# Nanobody design against a Kosmotoga NADH dehydrogenase

The target was an NADH dehydrogenase from Kosmotoga, possibly a single domain of it. The site spanned a strand, a loop and a helix, where hydrophobic side chains lay among acidic ones.

Target sequence: MKVKICVGTMCHLMGSSEVLYMAHEIASKSKNIEIEACTCLDHCHLGKKPPIVEIDGKVYEEVTPEILKELLEAVK

Starting nanobody (VHH): QVQLVESGGGLVQPGGSLRLSCAASGSISFILRDGWYRQAPGEQRESVASMNFEGSTTYADSVKGRFTISRDNAKNTVALQMNSLKPEDTAVYYCHARIVSSGRADNYWGQGTQVTVSS

Folding the sequences together gives this model.
């Protein structure tokens, strides 16, 4: 599973650093999860609501740290 | 404001089939999980079938092999195909979904639909 977390300027203002921290905490407990930080150059599309996360090629909007934890824990 | 609306309940003879449908409307970012619960008179509400955001399913032991959950993400609908119905399946069936909207994950419930299995 590959998880890309947007860390562009708008996503940073909306808390992407906490999202990235949560992602790394969960991935340290699971070998099948890869975490990558990305900028808007990786298709952070206009009109999407931060924080933005891509999981296995699918984009999810409004992914707070608590929501990301719930998403990634459901995959185990 | 997110709303869930069930349909498809009714009266059926033992061995019959019904298909329940639940439509989600409103401002939805994505669905974390959804599914079906049921409650018979005097009983606690119990999970019947659920599906997570990846499409992984979980069924109660009492319905495995008889019930099938499915989702149409384009229409934000989840359905429960109920085959080989038994009198003990008689209950009010509730659609449930945990939905991300406006930066929050919240639980939503439908109003319930009656399923009665009787000869």
């Amino acid at each position: 599973m590959k998880v890309k977390i947007c860390v562009g300027t708008m996503c940073h203002l909306m808390g992407s650093s906490e999202v990235l921290y949560m992602a790394h905490e969960i991935a340290s407990k699971s070998k099948n999860i890869e975490i990558e930080a990305c900028t808007c150059l990786d298709h952070c599309h206009l009109g999407k609501k931060p924080p933005i996360v891509e999981i296995d090629g699918k984009v999810y909007e409004e992914v707070t740290p608590e929501i990301l934890k719930e998403l990634l824990e459901a995959v185990k | 404001q997110v709303q869930l609306v069930e349909s498809g309940g009714g009266l059926v003879q033992p061995g019959g089939s019904l298909r329940l449908s639940c439509a989600a409307s409103g401002s939805i970012s994505f669905i974390l999980r959804d599914g079906w619960y049921r409650q018979a008179p005097g009983e606690q509400r119990e999970s019947v079938a659920s599906m997570n955001f990846e499409g992984s399913t979980t069924y109660a032991d009492s319905v495995k092999g008889r019930f099938t959950i499915s989702r149409d993400n384009a229409k934000n609908t989840v359905a429960l195909q109920m085959n080989s119905l038994k009198p003990e399946d008689t209950a009010v069936y509730y659609c449930h979904a945990r939905i991300v909207s406006s930066g929050r994950a919240d639980n939503y419930w439908g109003q319930g639909t009656q399923v009665t299995v009787s000869s």

All structures and binding effects described here were predicted by computation, and none was measured. Each design was made from the current lead, initially the starting nanobody, and compared with it. Mutated positions always belong to the binder, and both chains are numbered sequentially, without an antibody scheme.

## Design 1

F30V shortened a CDR1 residue lying against target Tyr60, Val63 and Leu71. It came with N52F, at a CDR2 residue grazing target Ala74, and G103N, where the CDR3 backbone hydrogen-bonded to target Glu62. The result was a far poorer predicted binder, with no reliable pose. Lost aromatic packing may have contributed, but no mutation was tested alone.

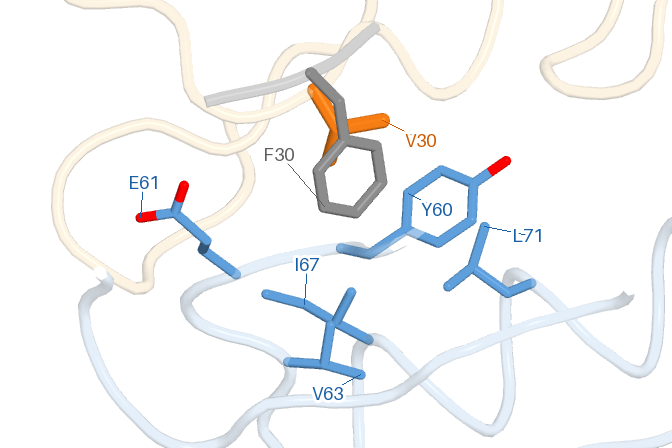
F30V overlaid on the earlier pose near target Tyr60, Val63 and Leu71, with the old side chain gray, the new one orange and target residues blue. In every panel, a dashed line is a polar contact in that particular model; the description keeps to bonds found in a majority of the models.

## Design 2

F53H replaced a ring resting on target Tyr60, Leu71 and Val75, and E54L removed a negative charge near target Asp56. The modelled interface was about as good as before, and the current lead stayed. His53 hydrogen-bonded to target Tyr60, to the Leu71 backbone and, through its own backbone, to Lys58, while Leu54 made only glancing contact. The polar gains may have offset reduced packing.

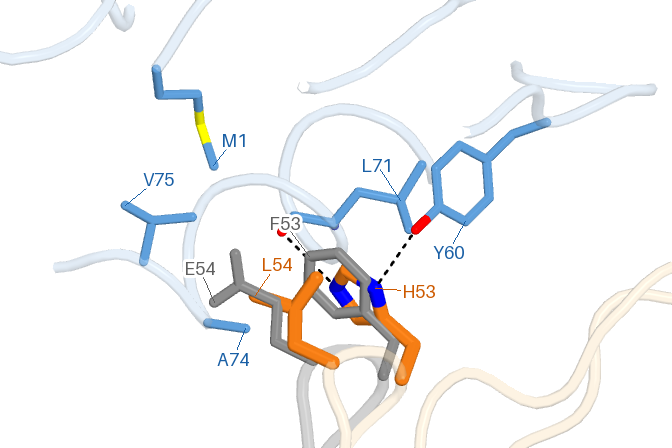
F53H and E54L beside target Tyr60, Leu71 and Val75.

## Design 3

S29F removed a hydrogen bond to the target Glu61 backbone, N52Q lengthened a residue grazing target Ala74, and R98P removed a salt bridge to target Glu70. The modelled interface deteriorated sharply, leaving no dependable pose. Losing both polar links was a plausible cause, and proline may also have distorted CDR3.

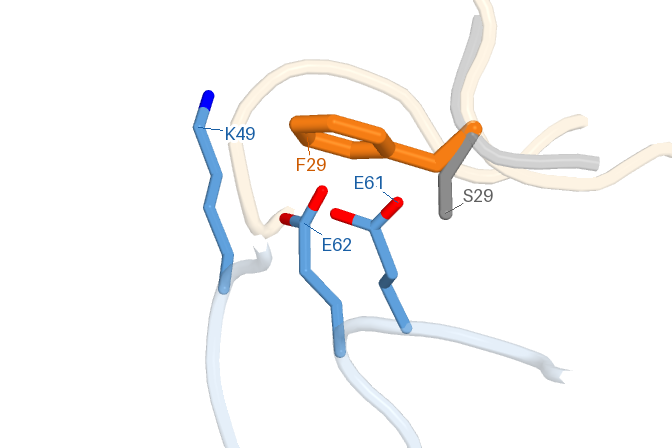
S29F overlaid on the earlier pose near target Lys49, Glu61 and Glu62.

## Design 4

S29F and F30Y changed neighbours that respectively bonded to the target Glu61 backbone and lay against target Tyr60, Val63 and Leu71. This was a much poorer predicted binder and could not be placed with confidence. Either bulk at position 29 or a hydroxyl among hydrophobic residues could have been responsible.

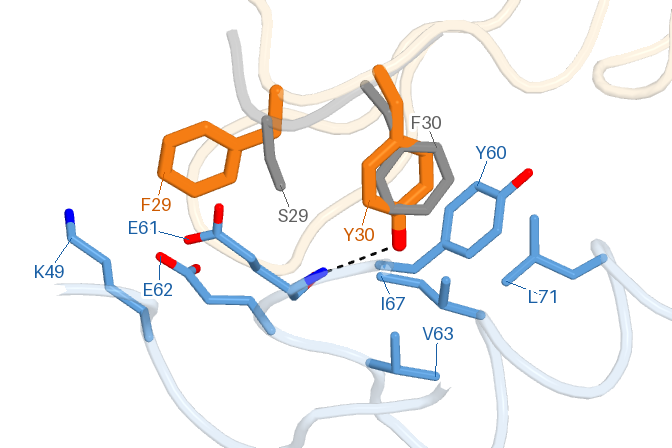
F30Y and S29F with target Tyr60, Glu61, Val63 and Leu71.

## Design 5

F53H changed the ring on target Tyr60, Leu71 and Val75, G103Y added a side chain where the backbone bonded to target Glu62, and D106N altered a residue without lasting contact. The modelled interface improved, making this the current lead.

Tyr103 kept the backbone bond, packed against target Glu62 and Thr64, and hydrogen-bonded to the target Pro50 backbone. His53 lay on target Tyr60 and Leu71, its backbone bonding to Lys58. Since F53H had brought no gain in design 2, the added tyrosine seemed the likeliest contributor.

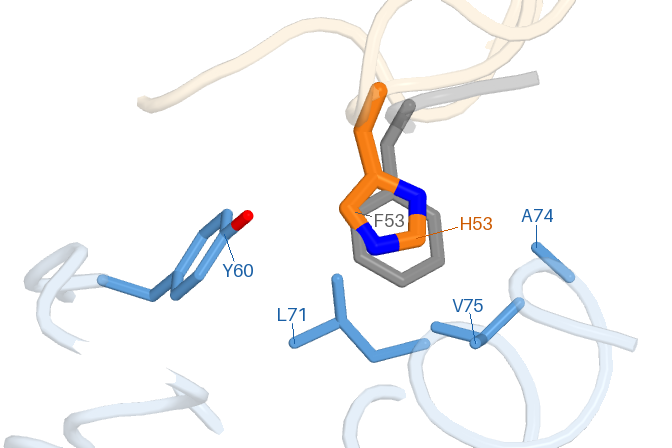
F53H among target Tyr60, Leu71, Ala74 and Val75.

## Design 6

H53F, Y103G and N106D reversed the last mutations, including the histidine on target Tyr60 and the tyrosine on target Glu62 and Thr64. E54A trimmed a residue near target Asp56 and Val75. The design was a poorer predicted binder. Phe53 made broader hydrophobic contact, but Gly103 retained only its backbone bond and Ala54 touched nothing consistently. Relieving charge repulsion apparently could not make up for the reversions.

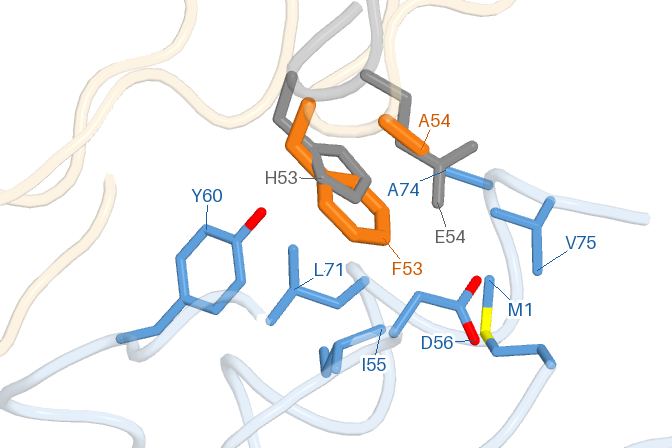
H53F and E54A near target Ile55, Asp56, Tyr60 and Val75.

## Design 7

L32V shortened a residue against target Glu70 and Leu71, R98N removed a salt bridge to Glu70, and S102T added a branch where the backbone bonded to target Glu62. The modelled interface deteriorated greatly, and no trustworthy pose emerged. As in design 3, losing binder Arg98 was a suspect, since asparagine is short and uncharged.

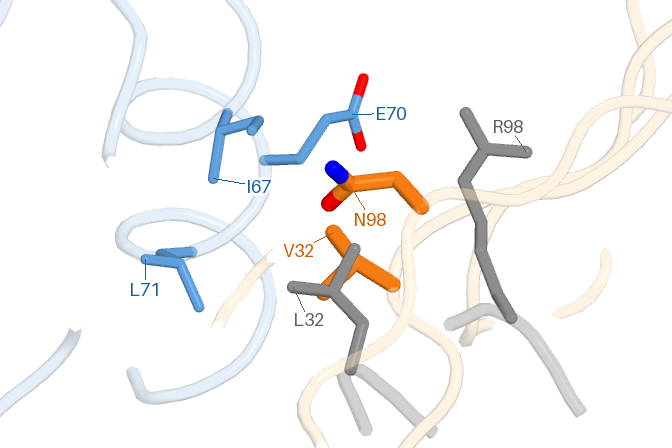
L32V and R98N with target Ile67, Glu70 and Leu71.

## Design 8

L32D changed the leucine on target Glu70 and Leu71, and S102P the serine whose backbone bonded to target Glu62. S101D and A105V altered light contacts, the first with target Glu62 and the second with Ile67 and Glu70. A far poorer predicted binder resulted, with no reliable placement. The acidic site probably repelled the aspartates, and proline cannot donate a backbone hydrogen bond.

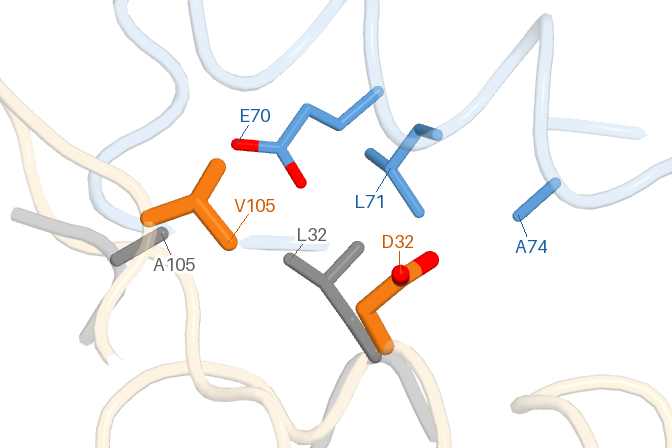
L32D and A105V overlaid on the earlier pose near target Glu70, Leu71 and Ala74.

## Design 9

F30Y added a hydroxyl to the ring then touching target Tyr60, Ile67 and Leu71, while E54L replaced the acid near target Asp56 and Val75. This was a better predicted binder and became the current lead.

Tyr30 packed against target Tyr60 and Glu61 and bonded to the Glu61 backbone, while binder Ser29 switched its bond to target Glu62. Binder His53 gained a bond to target Tyr60, and Leu54 made only faint contact. The new bonds and reduced repulsion may both have helped. In hindsight, S29F looked the likelier problem in design 4.

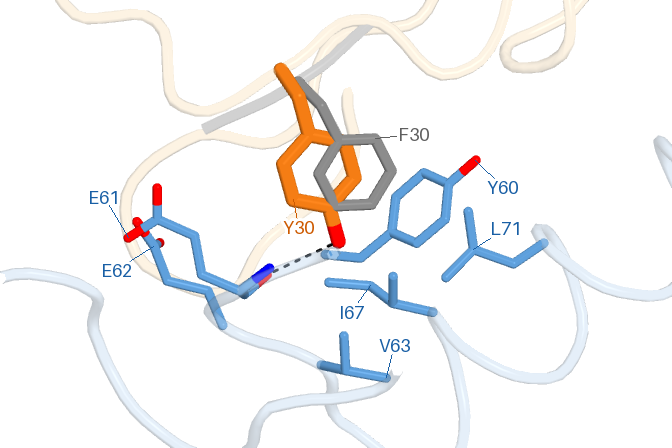
F30Y beside target Tyr60, Glu61 and Glu62.

## Design 10

S29H replaced the serine bonded to target Glu62. L54V changed a residue skimming target Ile55, Tyr60 and Val75, and A105Y one skimming target Ile67 and Glu70. The modelled interface deteriorated markedly. His29 packed without the hydrogen bond, Tyr105 settled against target Glu66 and Glu70, and binder Arg33 lost its salt bridge to Glu70. The added bulk may have displaced more useful polar contacts.

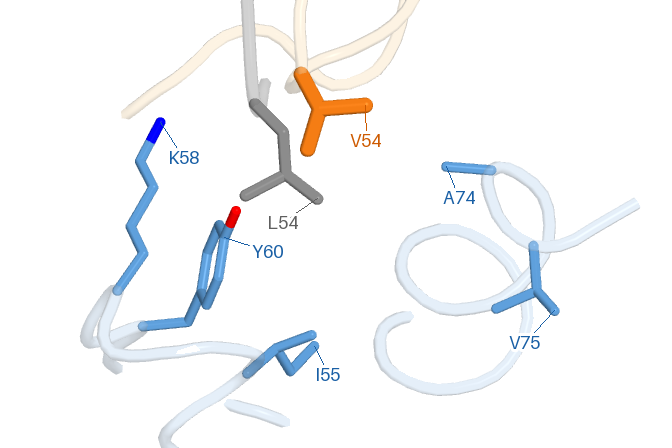
L54V near target Ile55, Lys58, Tyr60 and Val75.

## Design 11

R33Y removed a salt bridge to target Glu70, and N52Y replaced an asparagine by then bonded to the target Ala74 backbone. S56G changed a residue without steady contact, and S102G one whose backbone bonded to target Glu62. The modelled interface improved, and all four mutations passed into the current lead.

Both tyrosines packed against target Ala74, binder Tyr52 and Thr58 reached target Lys76, and Gly102 kept the backbone bond. Covering the target's C-terminal end apparently outweighed the lost bridge, with binder Arg98 still holding Glu70.

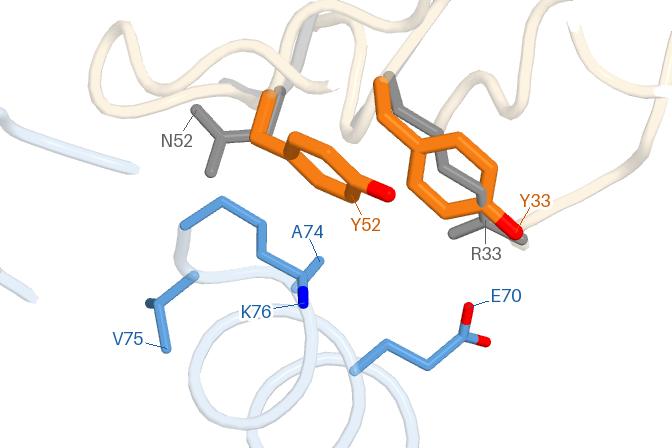
N52Y and R33Y with target Glu70, Ala74 and Lys76.

## Design 12

Y52N removed the ring on target Ala74 and Lys76, H53F replaced a hydrogen-bond partner of target Tyr60, Leu71 and Ala74, and S101M changed a residue grazing target Glu62. The design was a much poorer predicted binder. Asn52 bonded to the target Ala74 backbone and Phe53 packed widely, but the histidine's bonds and the packing on Lys76 were gone. Hydrophobic contact seemed an inadequate substitute.

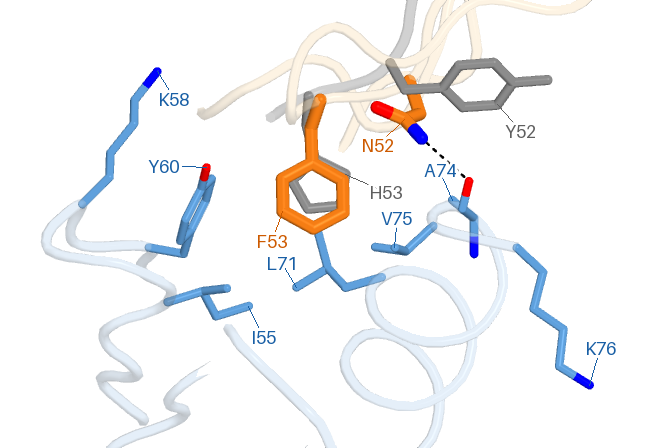
H53F and Y52N among target Tyr60, Leu71, Ala74 and Lys76.

## Design 13

R98Y replaced the arginine paired with target Glu70. G56P and A105V changed slight contacts, the first with target Lys76 and the second with Ile67 and Glu70. The modelled interface deteriorated severely, with no credible pose. Another replacement of Arg98 ending this way suggested that its charge mattered, although it was never mutated alone.

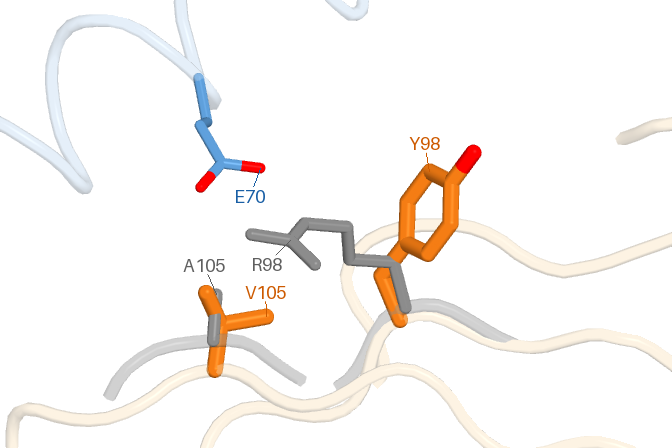
R98Y and A105V overlaid on the earlier pose beside target Glu70.

## Design 14

S29Y replaced the serine bonded to target Glu62, and H53I the histidine engaging target Lys58, Tyr60, Leu71 and Ala74. Together they gave a far poorer predicted binder. Tyr29 found no stable partner, and Ile53 touched only target Tyr60. Extra packing by binder Leu54 and Tyr103 apparently did not repay the lost hydrogen bonds.

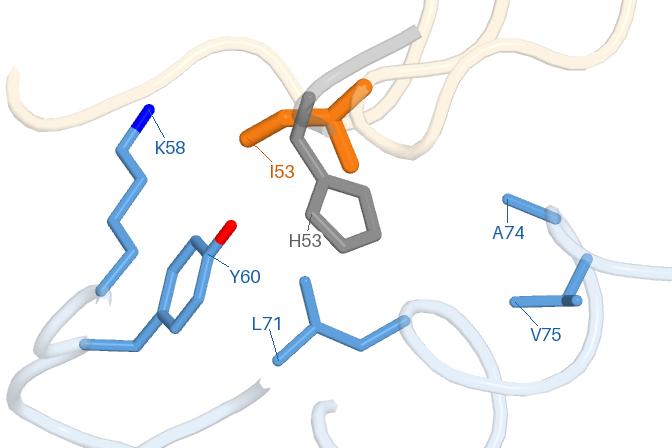
H53I with target Lys58, Tyr60, Leu71 and Ala74.

## Design 15

L32Y enlarged the residue on target Glu70 and Leu71. In CDR2, Y52S, H53F and L54T changed residues resting on target Lys76, Tyr60 and Lys58, respectively, among other contacts. The modelled interface deteriorated steeply, and the nanobody could not be reliably positioned. Crowding at position 32 may have compounded losses like those in design 12.

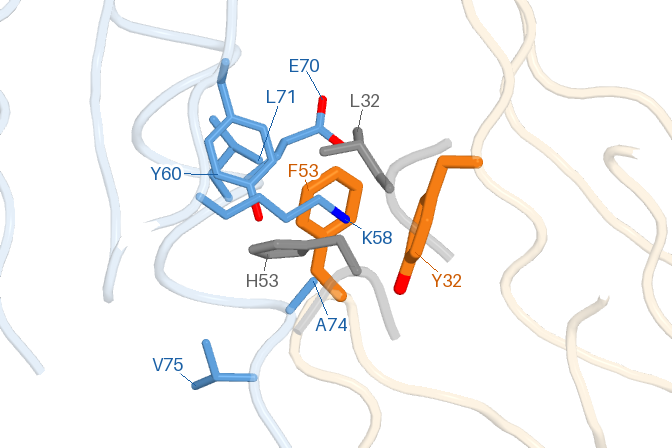
H53F and L32Y overlaid on the earlier pose near target Tyr60, Glu70 and Leu71.

## Design 16

Y30M replaced the ring that lay on target Tyr60 and bonded to the Glu61 backbone, and S101R changed a residue brushing target Glu62. This was a much poorer predicted binder. Met30 kept only the Tyr60 contact, binder Ser29 lost its bond, and Arg101 found no steady partner despite the nearby acid. Tyr30 had probably helped to position CDR1.

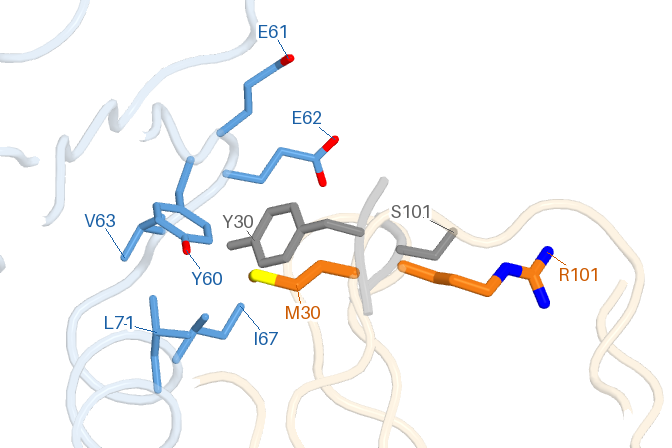
Y30M and S101R near target Tyr60, Glu61 and Glu62.

## What the predictions favor

Design 11 was the best overall and a far better predicted binder than the start. It carried F30Y, R33Y, N52Y, F53H, E54L, S56G, S102G, G103Y and D106N.

Final nanobody: QVQLVESGGGLVQPGGSLRLSCAASGSISYILYDGWYRQAPGEQRESVASMYHLGGTTYADSVKGRFTISRDNAKNTVALQMNSLKPEDTAVYYCHARIVSGYRANNYWGQGTQVTVSS

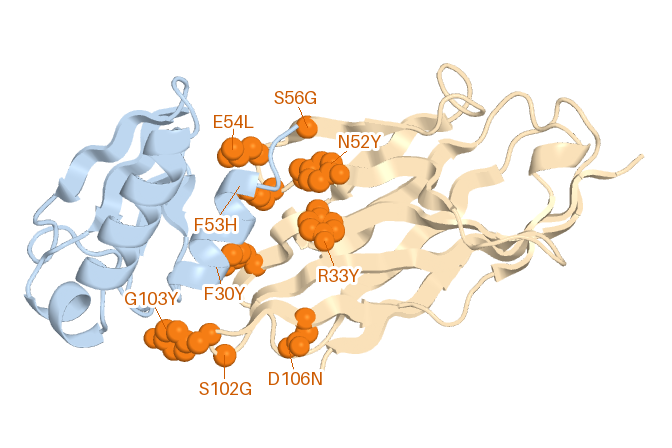
The final complex, with the target pale blue, the binder pale orange and side chains that differ from the start as orange spheres.

The predictions favor rings that both pack and hydrogen-bond: binder Tyr30 at target Tyr60 and Glu61, binder His53 at target Tyr60, Leu71 and Ala74, and binder Tyr103 at target Pro50, Glu62 and Thr64. Along the target helix, they favor aliphatic Leu32 and Val100 on the binder, with a positive Arg98 facing target Glu70. Binder tyrosines 33 and 52 extend coverage to target Ala74 and Lys76, while small residues at binder positions 29 and 102 bond to target Glu62.

They disfavor bulk at binder position 29, a purely hydrophobic replacement for His53, loss of Arg98 or Leu32, and added acids or prolines in the contacting loops. Because mutations always came in groups, each of these preferences remains an inference.